User: The target is a Bacillus phosphotransferase: IIHRDMHLSNVIFKYNEFQGFIDFELLERNVRVFDLCYCCTSILSELYSDEELRRKWQHIISKIFEGYNKQNILMKEELQSIWYVMLSIQVIFITYFVQLKDLLKLNEEMFFWIFANKETIEELIESSVQI
The starting binder is an antibody Fv: VH: EVHLQQSGPELVKPGASVKMSCKTSGYNFDRFDMHWMKQSHGKSLEWIGGIGLIYDKITYNQKFKVRATLTVGRSSSTAYMDLRSLTSEDSAVYYCVRTAGGTELGLAVWGAGTTVTVSS VL: DIVLTQSPGSLTVSLGQRATISCRASESSDNYPGSYVHWYQQKPGQSPKLLIYRASNLEFGIPARFNGSGSGTDFALTINPVEADDVATYFCQQSHLRRVTFGGGTKLEIK
Where do they meet?

Expert: The site is mostly helical. The target presents an acidic stretch of Glu119, Glu122, Glu123 and Glu126, a neighboring patch of Lys76, Leu79 and Gln80, and loop residues Leu74 and Gln130. Numbering is sequential along each chain. All structures and binding effects here are computed judgments of a modelled interface, not measurements.

User: What happens with heavy-chain Tyr55→Arg and light-chain Leu97→Arg?

Expert: The tyrosine rests against target Leu79, Gln80, Glu122 and Glu126, and the leucine against Glu119. Predicted binding is weaker, so the starting design remains the baseline. Heavy-chain Arg55 forms salt bridges with target glutamates but leaves Leu79 and Gln80, while light-chain Arg97 only grazes the surface. Charge pairing apparently cannot replace the lost packing.

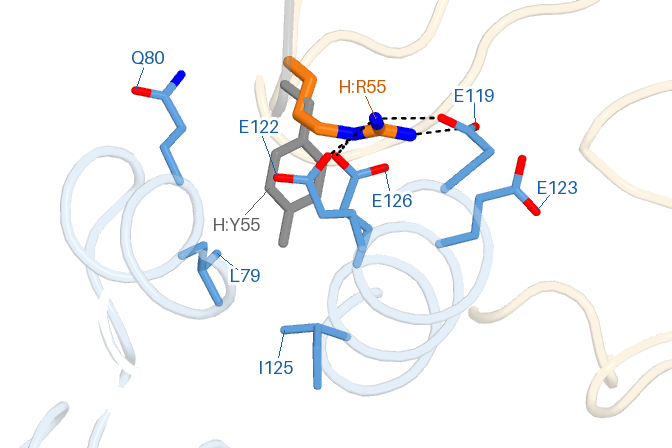
Heavy-chain Tyr55→Arg, old side chain gray and new orange, is shown with target residues including Leu79, Glu122 and Glu126 in blue. Each close-up shows one of several predicted models, with close polar atoms joined by dashes; the text goes by what most predictions agree on, which may be fewer bonds.

User: And heavy-chain Gly101→Glu?

Expert: The glycine just brushes target Gln130. This step weakens predicted binding. Glutamate gains nothing, and heavy-chain Gly102 loses its backbone hydrogen bond to target Gln130, suggesting that the loop relies on glycine's flexibility.

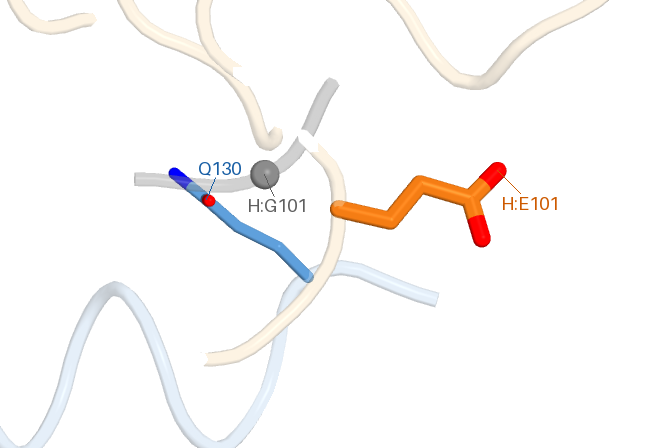
Heavy-chain Gly101→Glu appears beside target Gln130.

User: What about heavy-chain Gly52→Pro with Gly102→Asn?

Expert: The first glycine skims target Glu126, and the second makes that bond to Gln130. Predicted binding is much weaker, and the antibody cannot be placed reliably. Either replacement might distort its loop.

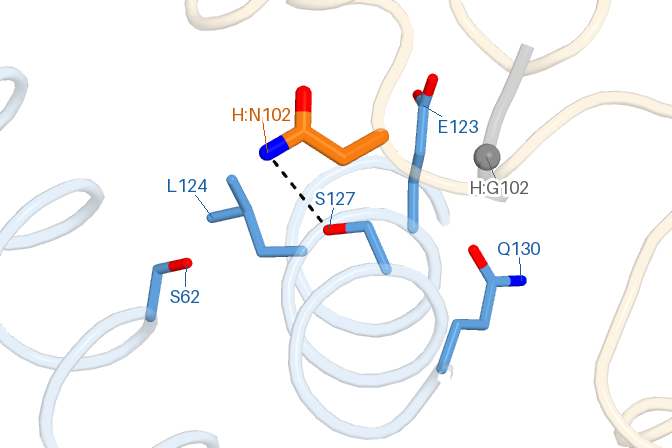
Heavy-chain Gly102→Asn is shown near target Ser127 and Gln130.

User: How do heavy-chain Ile54→Tyr and Lys57→Asn fare?

Expert: In CDR-H2, the isoleucine lies against target Leu79 and Glu126, while the lysine pairs with Glu119. The result is far weaker predicted binding, with no dependable structure. Crowding by tyrosine or loss of the salt bridge could be responsible.

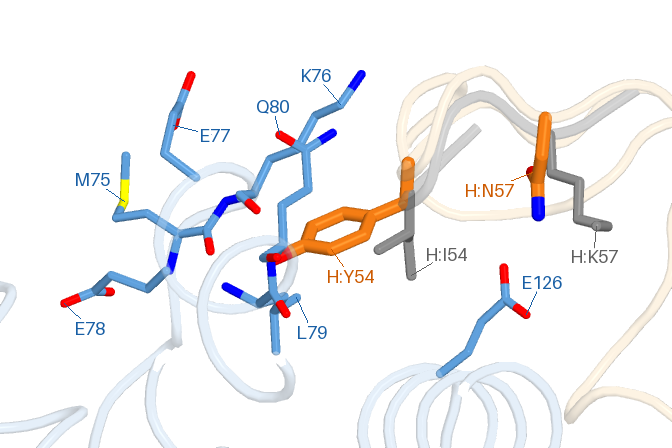
Heavy-chain Ile54→Tyr and Lys57→Asn are overlaid on the baseline pose, with target Lys76, Leu79 and Glu126.

User: What does heavy-chain Arg31→Ala do?

Expert: This CDR-H1 arginine hydrogen-bonds to the backbone of target Leu74, and through its own backbone to Gln130. Predicted binding becomes much weaker, leaving the pose uncertain. Since this is the only mutation, the long polar side chain probably serves as an anchor.

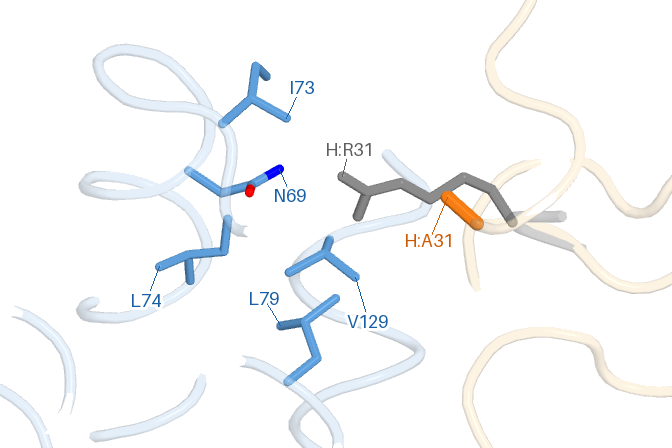
Heavy-chain Arg31→Ala is drawn with target Asn69, Ile73 and Leu74.

User: And heavy-chain Glu104→Asn with light-chain Arg98→Trp?

Expert: The glutamate touches target Ser127. The arginine, in CDR-L3, forms a salt bridge with target Glu126 and a backbone hydrogen bond to Glu123. Predicted binding is stronger, and both mutations join the baseline.

Tryptophan spreads across target Glu119, Glu122, Glu123 and Glu126, keeping the backbone bond and hydrogen-bonding to Glu126. The asparagine makes no lasting contact. Elsewhere, heavy-chain Arg31 gains a hydrogen bond to target Asn69, and light-chain Tyr32 to target Gln58. Broader packing may help, as may removing negative charge near an acidic surface.

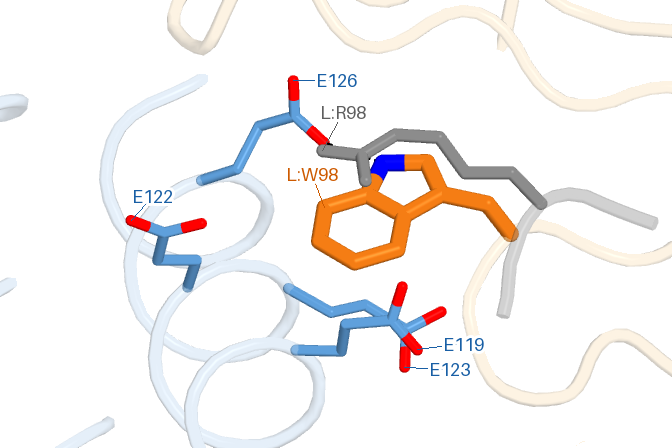
Light-chain Arg98→Trp faces target Glu119, Glu122, Glu123 and Glu126.

User: What follows from heavy-chain Ile54→His and light-chain Trp98→Lys?

Expert: The isoleucine still meets target Leu79 and Glu126, and the tryptophan covers the glutamates. Predicted binding is far weaker, with no trustworthy arrangement to inspect. Both mutations give up hydrophobic surface, a plausible cause.

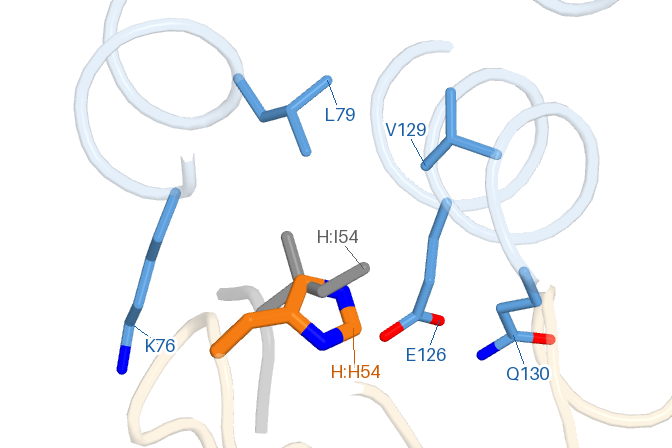
Heavy-chain Ile54→His is superimposed on the baseline pose near target Leu79, Glu126 and Val129.

User: How about heavy-chain Tyr55→Pro and light-chain Tyr32→Asp?

Expert: The heavy-chain tyrosine spans target Leu79 and the acidic helix, and the light-chain one contacts target Gln58, His59 and Leu124. This pair makes predicted binding much weaker and the docking unclear. Proline may bend CDR-H2, and aspartate may be repelled by the acidic site.

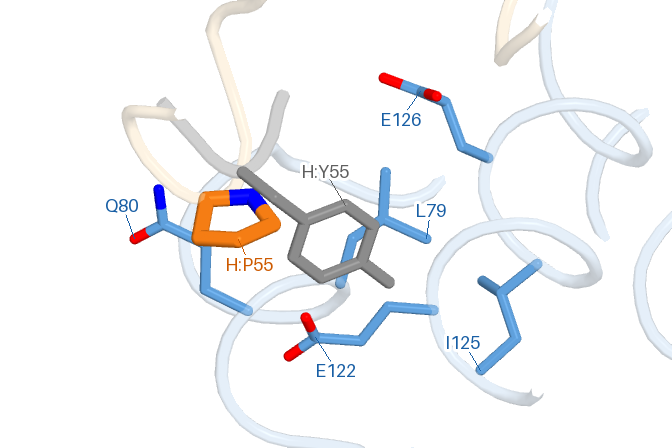
Heavy-chain Tyr55→Pro is laid onto the baseline pose beside target Leu79, Gln80 and Glu122.

User: And heavy-chain Leu53→Tyr with Tyr55→Leu?

Expert: The original leucine's backbone bonds to target Lys76, while the tyrosine sits against Leu79 and its neighbors. Predicted binding is much weaker, and the new contacts cannot be read reliably. Leucine may substitute poorly for a flat ring, or the added tyrosine may not fit.

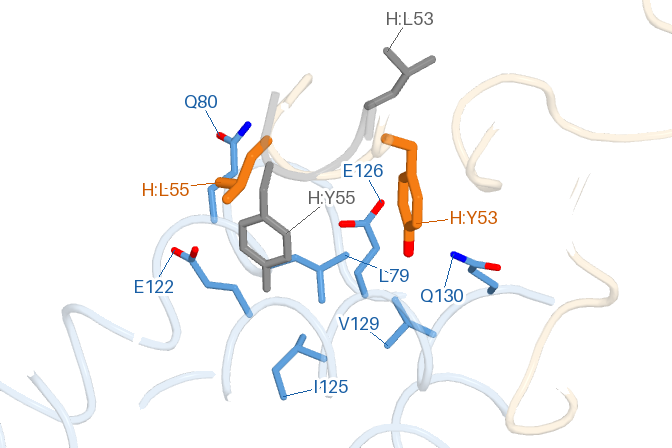
Heavy-chain Leu53→Tyr and Tyr55→Leu appear with target Leu79, Ile125 and Glu126.

User: What if heavy-chain Tyr55→Arg comes with light-chain Tyr32→Leu?

Expert: These rings cover the target's Leu79 and His59 patches, respectively. Predicted binding comes out far weaker. Arginine again pairs with target Glu119, Glu122 and Glu126, and leucine touches Thr120 instead of the His59 patch. Heavy-chain Asp56 loses its bond to target Gln80, and light-chain Leu97 its hold on target Glu119 and Glu123. Removing the rings seems to unsettle neighboring contacts too.

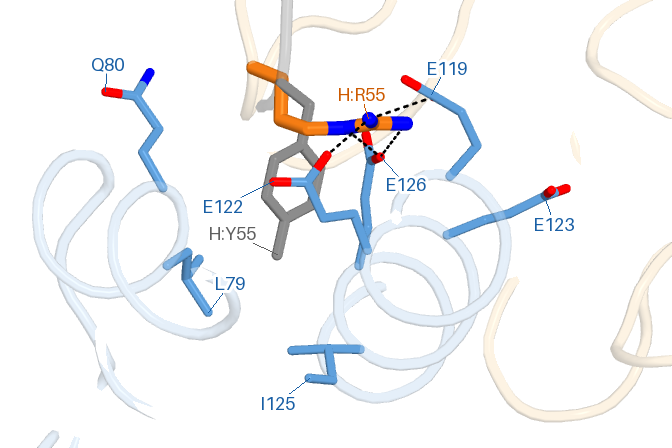
Heavy-chain Tyr55→Arg is shown among target Leu79, Glu119, Glu122 and Glu126.

User: What of heavy-chain Gly52→Asp and Gly102→Glu?

Expert: The first glycine lies near target Glu126, and the second bonds backbone to backbone with Gln130. Much weaker predicted binding follows, without a credible pose. As with the earlier mutations here, space or flexibility may be limiting, and the added acids could also bring repulsion.

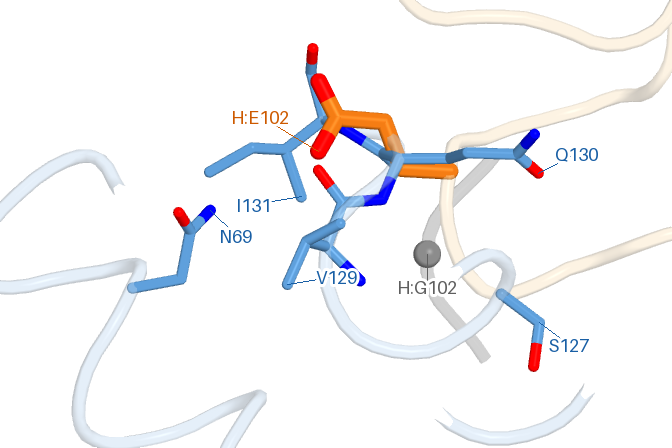
Heavy-chain Gly102→Glu is overlaid on the baseline pose near target Ser127, Gln130 and Ile131.

User: And heavy-chain Phe32→Ser with light-chain Tyr32→Lys?

Expert: The phenylalanine leans on target Gln130 and Ile131, and the tyrosine on His59 and Leu124. Predicted binding is weaker. Serine retains only target Gln130, lysine finds no stable partner, and heavy-chain Arg31 and Asp56 lose hydrogen bonds. Reduced aromatic packing probably outweighs the contacts gained elsewhere.

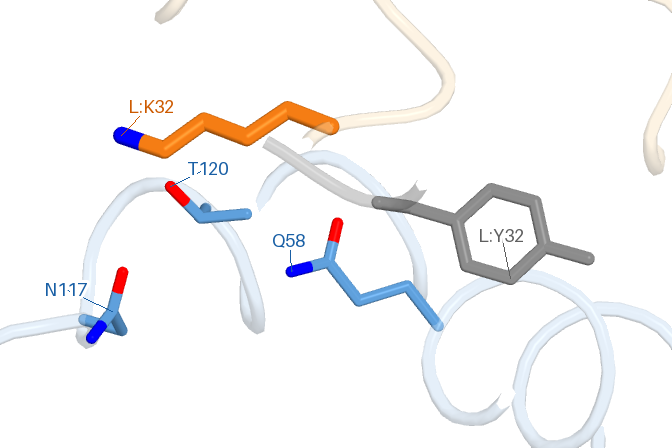
Light-chain Tyr32→Lys is shown with target Gln58, Asn117 and Thr120, the old binder laid onto the new pose.

User: What comes of heavy-chain Arg31→Ser and light-chain Trp98→Asn?

Expert: The arginine hydrogen-bonds to target Asn69, Leu74 and Gln130, and the tryptophan covers the acidic helix. Predicted binding is far weaker than the baseline's, with the placement unresolved. The shorter side chains probably cannot reach the same partners.

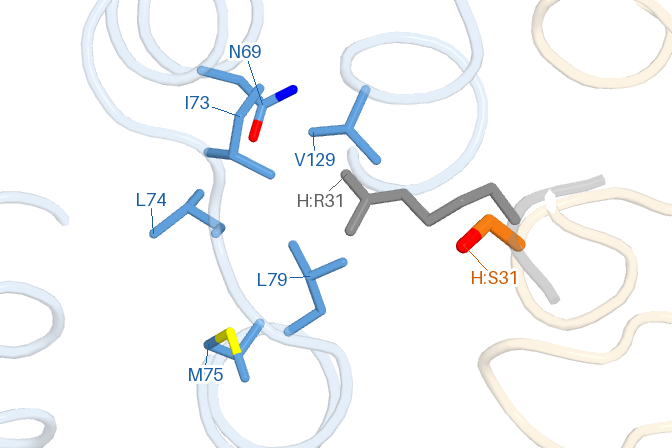
Heavy-chain Arg31→Ser is drawn with target Asn69, Ile73 and Leu74.

User: How do heavy-chain Tyr55→Phe and Thr103→Ser turn out?

Expert: Besides packing, the tyrosine hydrogen-bonds to the backbone of target Leu79. The threonine, in CDR-H3, scarcely reaches target Glu66. This step gives stronger predicted binding, so both mutations are carried forward. Phenylalanine gives up the hydrogen bond but keeps the packing and adds target Ile125, while serine has no persistent contact. The ring seems to matter more than its hydroxyl, though the two mutations' effects cannot be separated.

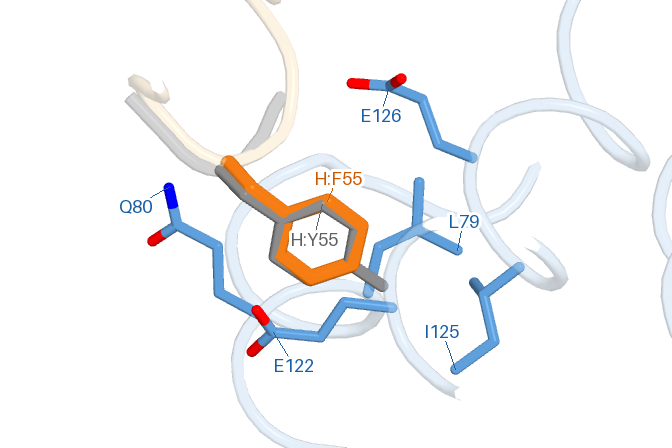
Heavy-chain Tyr55→Phe sits beside target Leu79, Gln80 and Ile125.

User: And heavy-chain Asp33→Arg?

Expert: This CDR-H1 aspartate hydrogen-bonds to target Gln130 but sits near the like-charged Glu126. Predicted binding is stronger, making this the baseline. Arginine forms a salt bridge with target Glu126, and heavy-chain Thr99 picks up a hydrogen bond to target Gln130. Turning repulsion into attraction is the likely benefit.

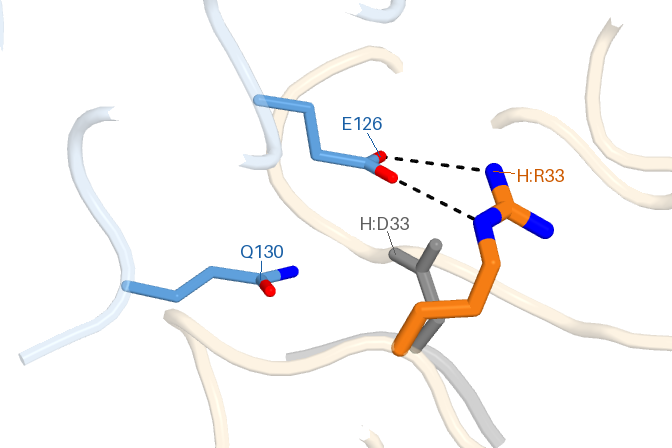
Heavy-chain Asp33→Arg appears with target Glu126 and Gln130.

User: Which design is best overall?

Expert: That baseline, with far stronger predicted binding than the start: VH: EVHLQQSGPELVKPGASVKMSCKTSGYNFDRFRMHWMKQSHGKSLEWIGGIGLIFDKITYNQKFKVRATLTVGRSSSTAYMDLRSLTSEDSAVYYCVRTAGGSNLGLAVWGAGTTVTVSS VL: DIVLTQSPGSLTVSLGQRATISCRASESSDNYPGSYVHWYQQKPGQSPKLLIYRASNLEFGIPARFNGSGSGTDFALTINPVEADDVATYFCQQSHLWRVTFGGGTKLEIK

Its confidently modelled complex includes heavy-chain Asp33→Arg, Tyr55→Phe, Thr103→Ser and Glu104→Asn, plus light-chain Arg98→Trp.

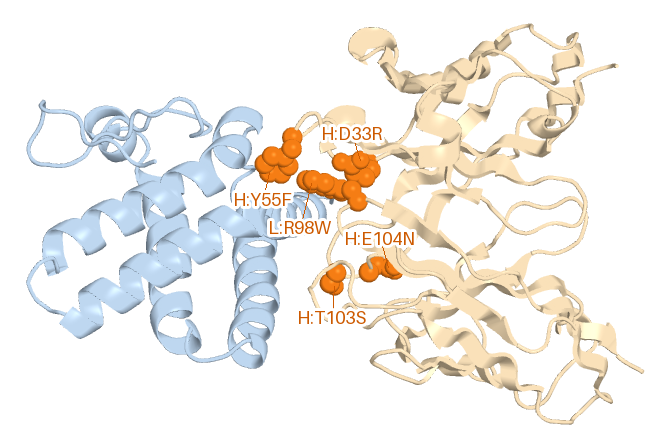
The whole complex shows the target in pale blue and the binder in pale orange, with changed side chains as orange spheres.

User: What does this target want from a binder?

Expert: The predictions favor hydrophobic and aromatic packing despite the site's acidity: heavy-chain Ile54 and Phe55 around target Leu79, light-chain Trp98 across the glutamates, and rings at position 32 of both chains. They also favor well-placed charges, with heavy-chain Arg33, Asp56 and Lys57 meeting target Glu126, Lys76 and Glu119, and heavy-chain Arg31 reaching target Asn69 and Leu74.

They disfavor shortening heavy-chain Arg31, trading interface rings for charges, or replacing heavy-chain glycines 52, 101 and 102. The evidence is clearest at heavy-chain positions 31, 33 and 101, where single mutations isolate the effect.